Student: The target is a helix-turn-helix transcriptional regulator from Eubacteriales: MTVSERILRLIDESNLTQKEFSERTGIPQSTISDWRKKATNPSSDKILIICKTLNVTPEWLLSGVEEDGGRANKPEYYVVGKESEMGKLLTGYSKLDNAQRDRVMGYVRALMDIGMLDKKEK

The starting design is an 84-residue minibinder: SEQEKENQKLFNEFDEFFYKQVAEQKKEVKKKGPFSKKQALEFMNQAVKGMEEGMKGYSKASREEFEKTITILQRIFRIMHAMQ

In silico complex, binder last:
């Protein structure tokens, strides 16, 4: 299985359309169609953005065999942009000491208990 | 330090206020049902606003530490709301 075949399989297994994947990665839809039609592989400079978008490691994407499927495996970590709302949350939360982190999570848990927010395990 | 003690006092004061409001709201949830995510955000914002007068008695440094923590909480709820 080629790198492009693994990418296409992961896109199909996700809730992403080809258009959404194109928008998130900056890779033109015509290029993605060439992967299907001509069995070409992405250029090396695109591997990291593809991995970020699909939540797989570059090692898995490039090696492709003997490991569990991409989205079926939970990643050890996630990559988020520092300018995104989630990135700003992670940056701000990481600057809190443990007592303040516990305090924030206590407030979140209390509001989830009284509202529409899903309960979290520990 | 005196600053650390003042910070702790401010946060303890907010904790008492916030959790009292939470307990009162739990009674309303039993009668009227659970909050929407919008209502939960509004509830949190009202609790923070209710603390603004009490914060006037604290140093600028203590208020900044409090605001830093509240900003993180507000961002959590904004993200959760946007995920609808």
């Amino acid at each position: 299985m080629t790198v492009s075949e693994r990418i296409l399989r992961l896109i199909d297994e996700s809730n992403l359309t080809q258009k959404e994947f194109s928008e998130r990665t900056g890779i033109p839809q015509s290029t993605i169609s060439d992967w299907r039609k001509k069995a070409t592989n992405p250029s090396s400079d695109k591997i990291l953005i593809i991995c970020k978008t699909l939540n797989v490691t570059p090692e898995w994407l490039l090696s492709g065999v003997e490991e569990d499927g991409g989205r079926a495996n939970k990643p050890e970590y996630y990559v988020v942009g520092k300018e995104s709302e989630m990135g700003k949350l992670l940056t701000g939360y990481s600057k809190l000491d443990n007592a303040q982190r516990d305090r924030v999570m206590g407030y979140v848990r209390a509001l989830m208990d009284i509202g529409m927010l899903d309960k979290k395990e520990k | 330090s005196e600053q650390e003690k003042e910070n702790q006092k401010l946060f303890n004061e907010f904790d008492e206020f916030f959790y009292k409001q939470v307990a009162e709201q739990k009674k309303e949830v039993k009668k009227k049902g659970p909050f929407s995510k919008k209502q939960a955000l509004e509830f949190m914002n009202q609790a923070v606003k209710g603390m603004e007068e009490g914060m006037k008695g604290y140093s600028k440094a203590s208020r900044e530490e409090f605001e830093k923590t509240i900003t993180i909480l507000q961002r959590i709820f904004r993200i959760m709301h946007a995920m609808q």

How does it sit?

Tutor: All structures and binding outcomes here are predictions, with no measured affinities behind them. Residues numbered up to 84 in this discussion are the binder's, and higher ones are the target's.

On binder helix 1, Asp15 forms a salt bridge with Arg103, while Phe18 and Tyr19 lie against Tyr107. The following loop reaches Ile114, and helix 2 meets Leu111. Helix 3 covers a hydrophobic patch around Leu89 and pairs Arg75 and Arg78 with Glu85.

Student: What happens in round 1, with Y19I and L73Y?

Tutor: The pair scores far below the start. Tyr19 and Leu73 originally both touch Tyr107, and Tyr19 hydrogen-bonds to the Gly106 backbone. The variant has no reliable placement, so losing that hydroxyl and crowding position 73 are only possible causes.

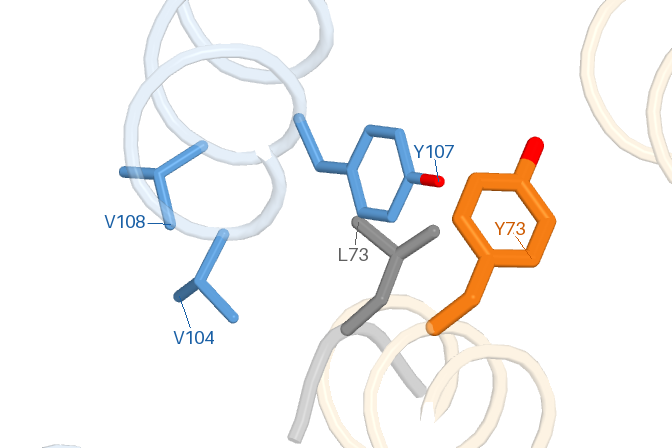
L73Y near target Val104, Tyr107 and Val108, with the old side chain gray, the new orange and target residues blue. Dashes in these pictures mark polar contacts in a single prediction; only those that persist from model to model count as bonds in the text.

Student: And F35M in round 2?

Tutor: It scores about level with the start, which stays. This loop residue trades Ile114 for Met116. Helix 2 also picks up Met116, but contacts such as Val29 with Ile114 disappear, suggesting an even exchange.

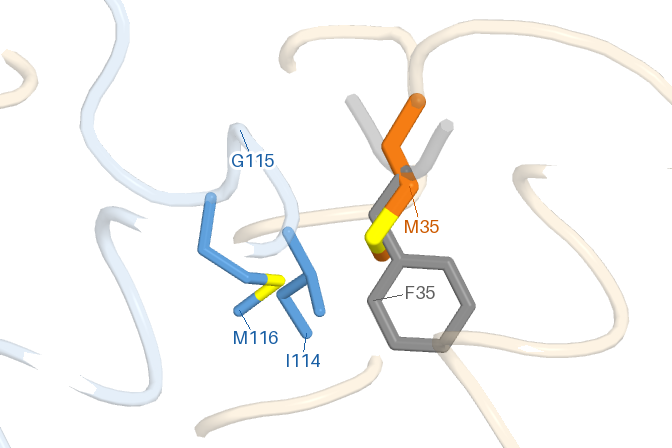
F35M beside target Ile114 and Met116.

Student: Round 3 is F18E.

Tutor: That lands far below the start. Phe18 normally rests against Tyr107 and Leu111. No dependable bound structure emerges, but burying a charge in place of that ring is probably costly.

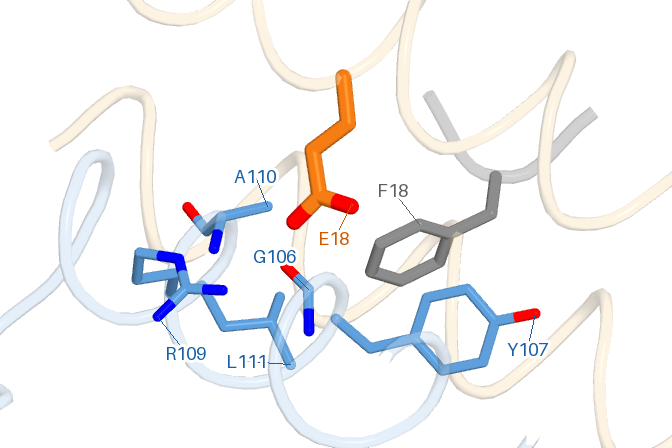
F18E, overlaid on the earlier pose, near target Tyr107 and Leu111.

Student: What about F35W with L73R in round 4?

Tutor: They score below the start, and their placement is uncertain. Tryptophan may be too bulky where Phe35 meets Ile114, or arginine may suit Leu73's hydrophobic site by Tyr107 poorly.

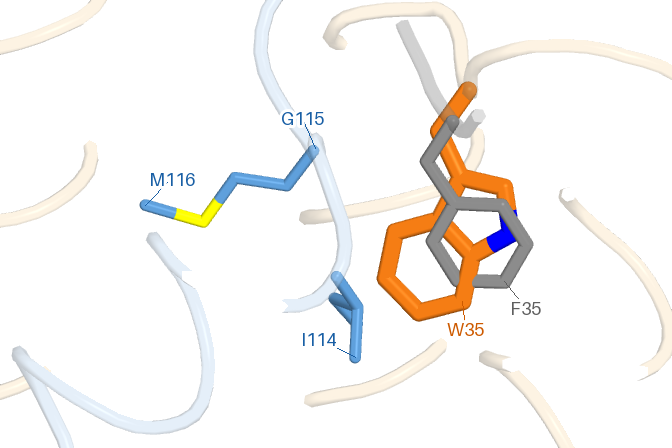
F35W near target Ile114 and Met116.

Student: Round 5 combines V29I and S36Y.

Tutor: The result is far below the start. Val29 on helix 1 originally touches Ile114, and Ser36 in the loop grazes Met116. Larger side chains might crowd this corner, though there is no trustworthy pose to check.

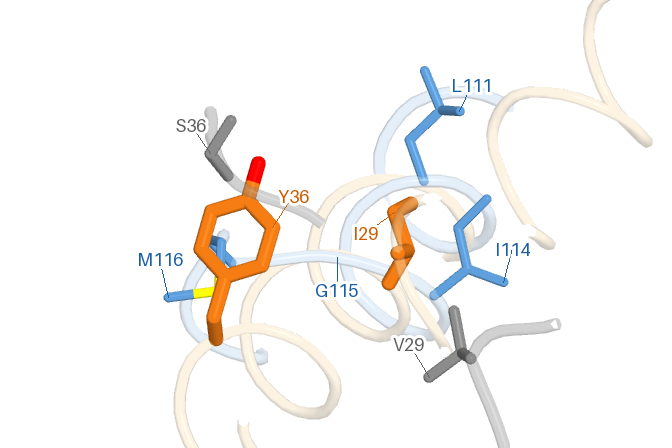
V29I and S36Y, overlaid on the earlier pose, near target Ile114 and Met116.

Student: How does N12D fare in round 6?

Tutor: It roughly ties with the start and is not kept. Asn12 on helix 1 only brushes Arg103, whereas aspartate forms a salt bridge. Perhaps that adds little because Asp15 already pairs with this arginine.

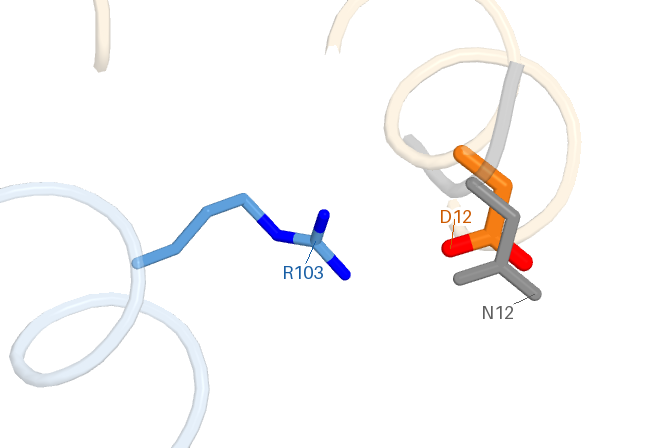
N12D beside target Arg103.

Student: Round 7 pairs F35M with A40Q.

Tutor: This scores above the start and becomes the running best. Met35 again moves from Ile114 to Met116. On helix 2, Ala40 has no lasting contact, but Gln40 reaches Met116, as does Phe43. Since F35M alone is neutral, the longer side chain at 40 seems to make the difference, at least alongside Met35.

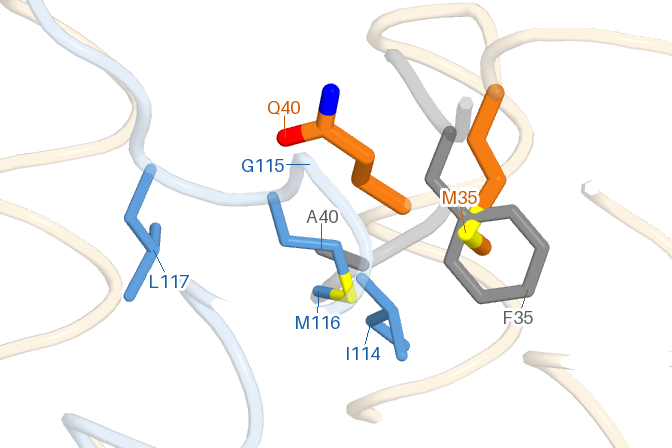
F35M and A40Q around target Ile114, Met116 and Leu117.

Student: And round 8, F11A?

Tutor: It comes out above the running best and is carried forward. Phe11 on helix 1 leans on Arg103, which alanine hardly reaches. However, Phe14 gains a backbone hydrogen bond to Tyr107, and Phe66 meets Gln100. Removing the ring may let the binder settle more closely.

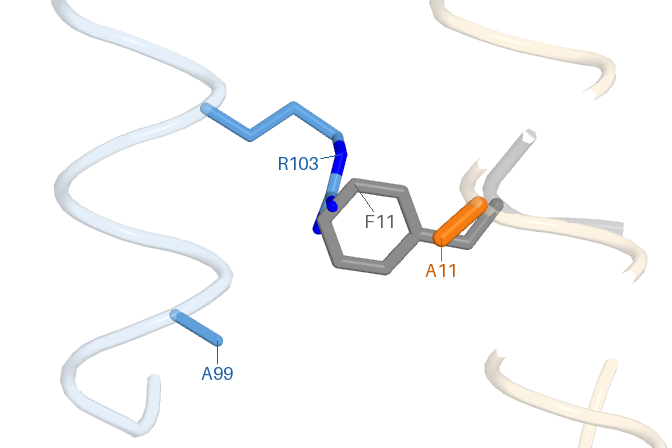
F11A near target Ala99 and Arg103.

Student: Round 9 brings D15W and I76R.

Tutor: Together they score far below the running best, with no reliable pose. Tryptophan cannot reproduce Asp15's salt bridge to Arg103 and may upset its hydrogen bonding to Tyr107. Arginine brings charge where Ile76 nestles against Leu89 and Val108. Either could be responsible.

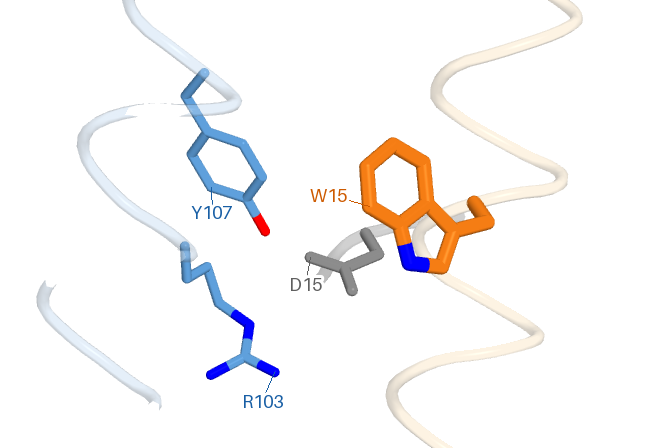
D15W, overlaid on the earlier pose, beside target Arg103 and Tyr107.

Student: What does E65S do in round 10?

Tutor: It scores about the same, so Glu65 stays. Serine removes a negative charge on helix 3 near Asp97 and just skims Gln100. That repulsion is presumably mild.

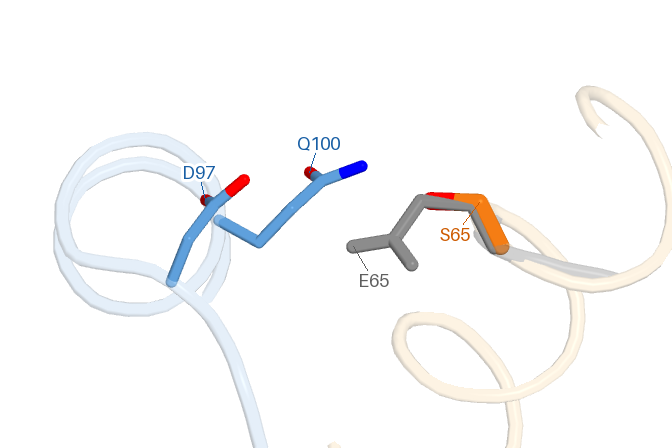
E65S near target Asp97 and Gln100.

Student: And Q40E in round 11?

Tutor: It is level with the running best, and Gln40 remains. Both side chains lie against Met116, suggesting that reach matters more here than charge.

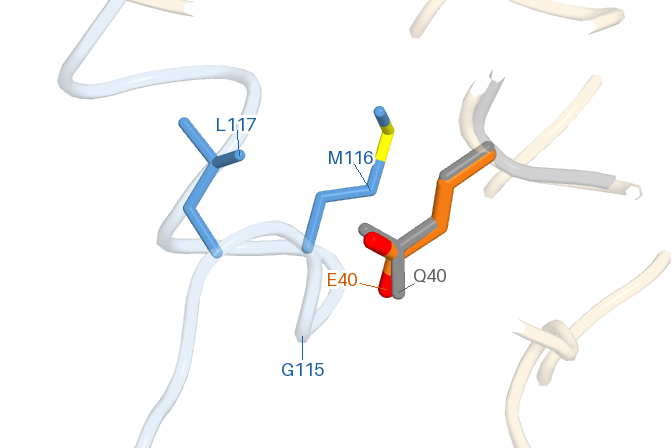
Q40E beside target Met116 and Leu117.

Student: Round 12 tries F14L and I72W.

Tutor: The variant scores below the running best. Leu14 loses the backbone hydrogen bond and scarcely meets Tyr107. On helix 3, Trp72 keeps isoleucine's contacts with Leu89, Gly92, Tyr93 and Leu96 and adds Val104. The extra bulk may fit badly, or the loss at 14 may outweigh it.

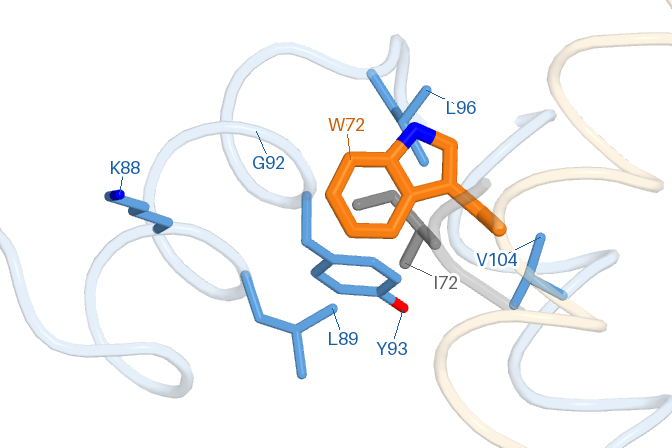
I72W among target Leu89, Gly92, Tyr93, Leu96 and Val104.

Student: How about Y19L and V22Y in round 13?

Tutor: They fall far below the running best. Tyr22 on helix 1 retains valine's contacts with Ala110 and Ile114 and adds a hydrogen bond to Asp113. But Leu19 gives up Gly106, Tyr107 and Ala110, and Thr69 loses its hydrogen bond to Gln100. Together with round 1, this points to Tyr19 mattering, though neither round isolates it.

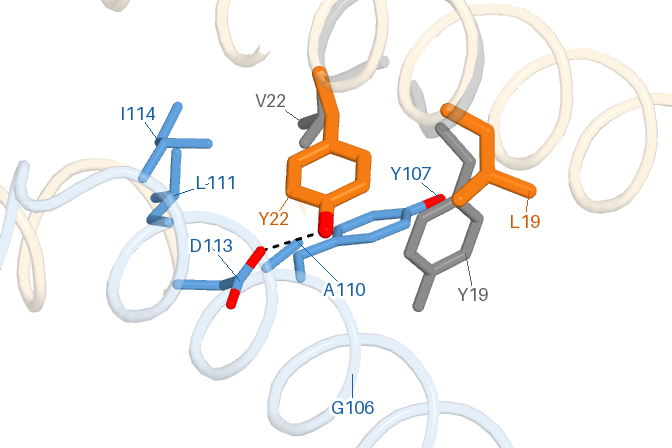
Y19L and V22Y near target Gly106, Tyr107, Ala110 and Asp113.

Student: Round 14 has M44F and I72V.

Tutor: These score above the running best, and both are kept. Phe44 on helix 2 takes over methionine's contact with Leu111. Val72 releases Leu89 but holds Gly92, Tyr93 and Leu96. Meanwhile, Gln40 gains a hydrogen bond to the Leu117 backbone, and Met80 reaches Met112. The helices may seat better, but neither mutation can take sole credit.

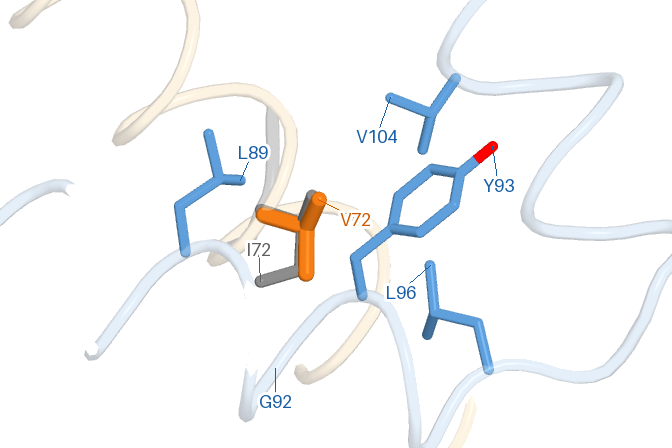
I72V near target Leu89, Gly92, Tyr93 and Leu96.

Student: What of F14I and V72A in round 15?

Tutor: That combination scores below the running best. Ile14 loses the backbone hydrogen bond to Tyr107, and Ala72 swaps valine's packing for glancing contacts. Alanine may be too small, although, as in round 12, replacing Phe14 could also explain the drop.

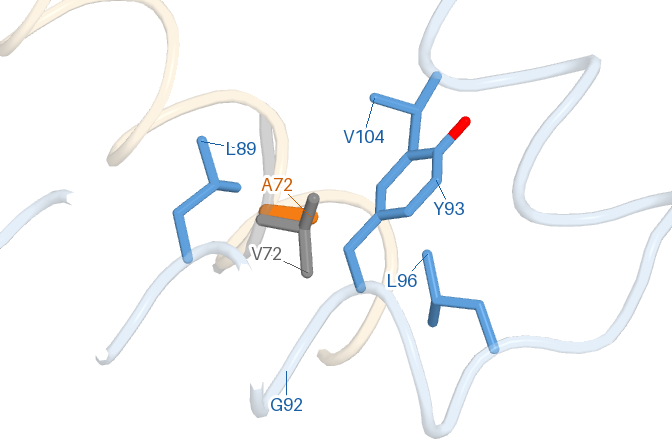
V72A near target Gly92, Tyr93 and Leu96.

Student: Round 16 is F66V with M80R.

Tutor: It comes in below the running best. On helix 3, Val66 no longer reaches Gln100. Arg80 hydrogen-bonds to the Leu117 backbone but gives up Met112, and Gln40 loses its own bond to Leu117. The new bond apparently fails to repay those losses.

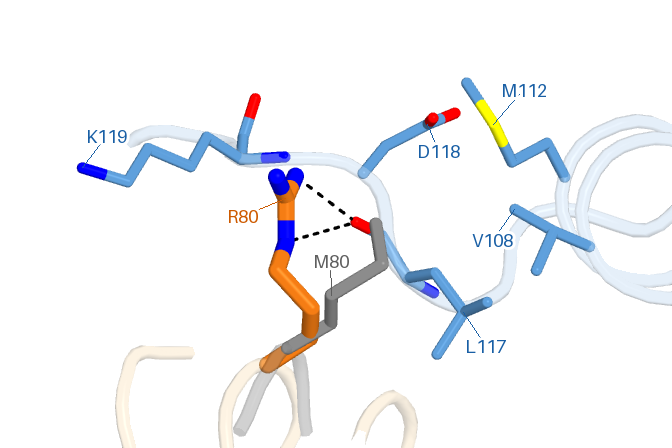
M80R near target Met112 and Leu117.

Student: And Q40A with R75I in round 17?

Tutor: They score below the running best. Ala40 still touches Met116 but loses the hydrogen bond to Leu117. Ile75 stays against Lys88 and Leu89 and removes a positive charge near Lys88, yet sacrifices the Glu85 salt bridge. The lost polar contacts are a plausible cause.

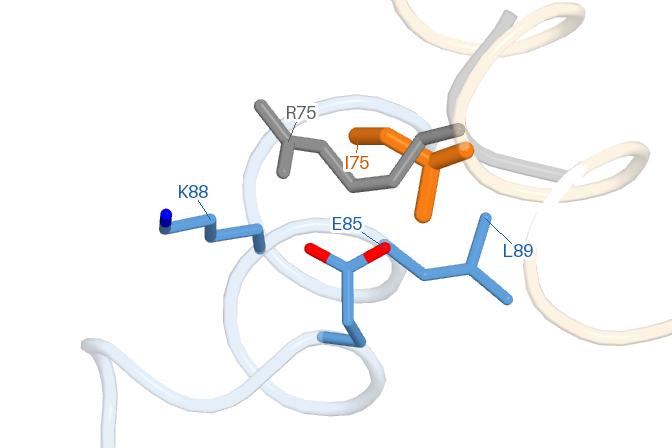
R75I beside target Glu85, Lys88 and Leu89.

Student: Which design is best overall?

Tutor: The one from round 14, carrying F11A, F35M, A40Q, M44F and I72V. It scores far above the start, with a confidently predicted interface.

Its sequence is: SEQEKENQKLANEFDEFFYKQVAEQKKEVKKKGPMSKKQQLEFFNQAVKGMEEGMKGYSKASREEFEKTITVLQRIFRIMHAMQ

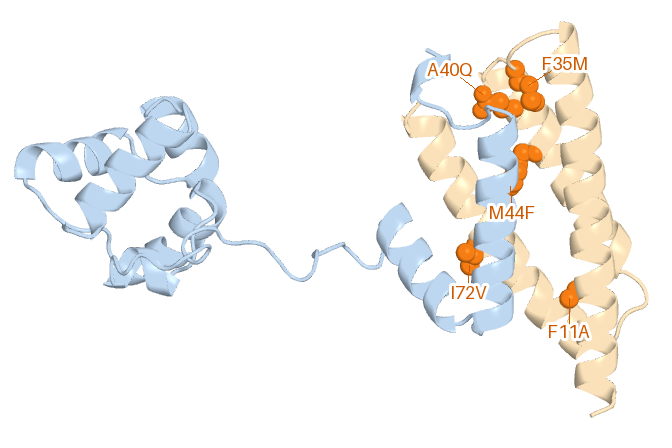
The final complex, with the target pale blue, the binder pale orange and side chains that differ from the start as orange spheres.

Student: So what does this target want from a binder?

Tutor: The predictions favor hydrophobic cover for target Tyr107 and Leu111. The evidence is clearest for Phe18, while paired mutations support aromatic residues at 14, 19 and 44 and leucine at 73. Along target Leu89 to Leu96, they favor aliphatic side chains such as Val72 and Ile76. Around target Met112 to Leu117, the best design uses Met35, Met80 and a side chain of glutamine's length at 40.

They also favor a small residue at 11, and keeping Asp15 opposite target Arg103 and Arg75 opposite target Glu85. They argue against charge at hydrophobic position 18 and, less directly, at 73, 76 and 80, and against extra bulk around 29 and 36. An added salt bridge or hydrogen bond does not by itself ensure stronger predicted binding.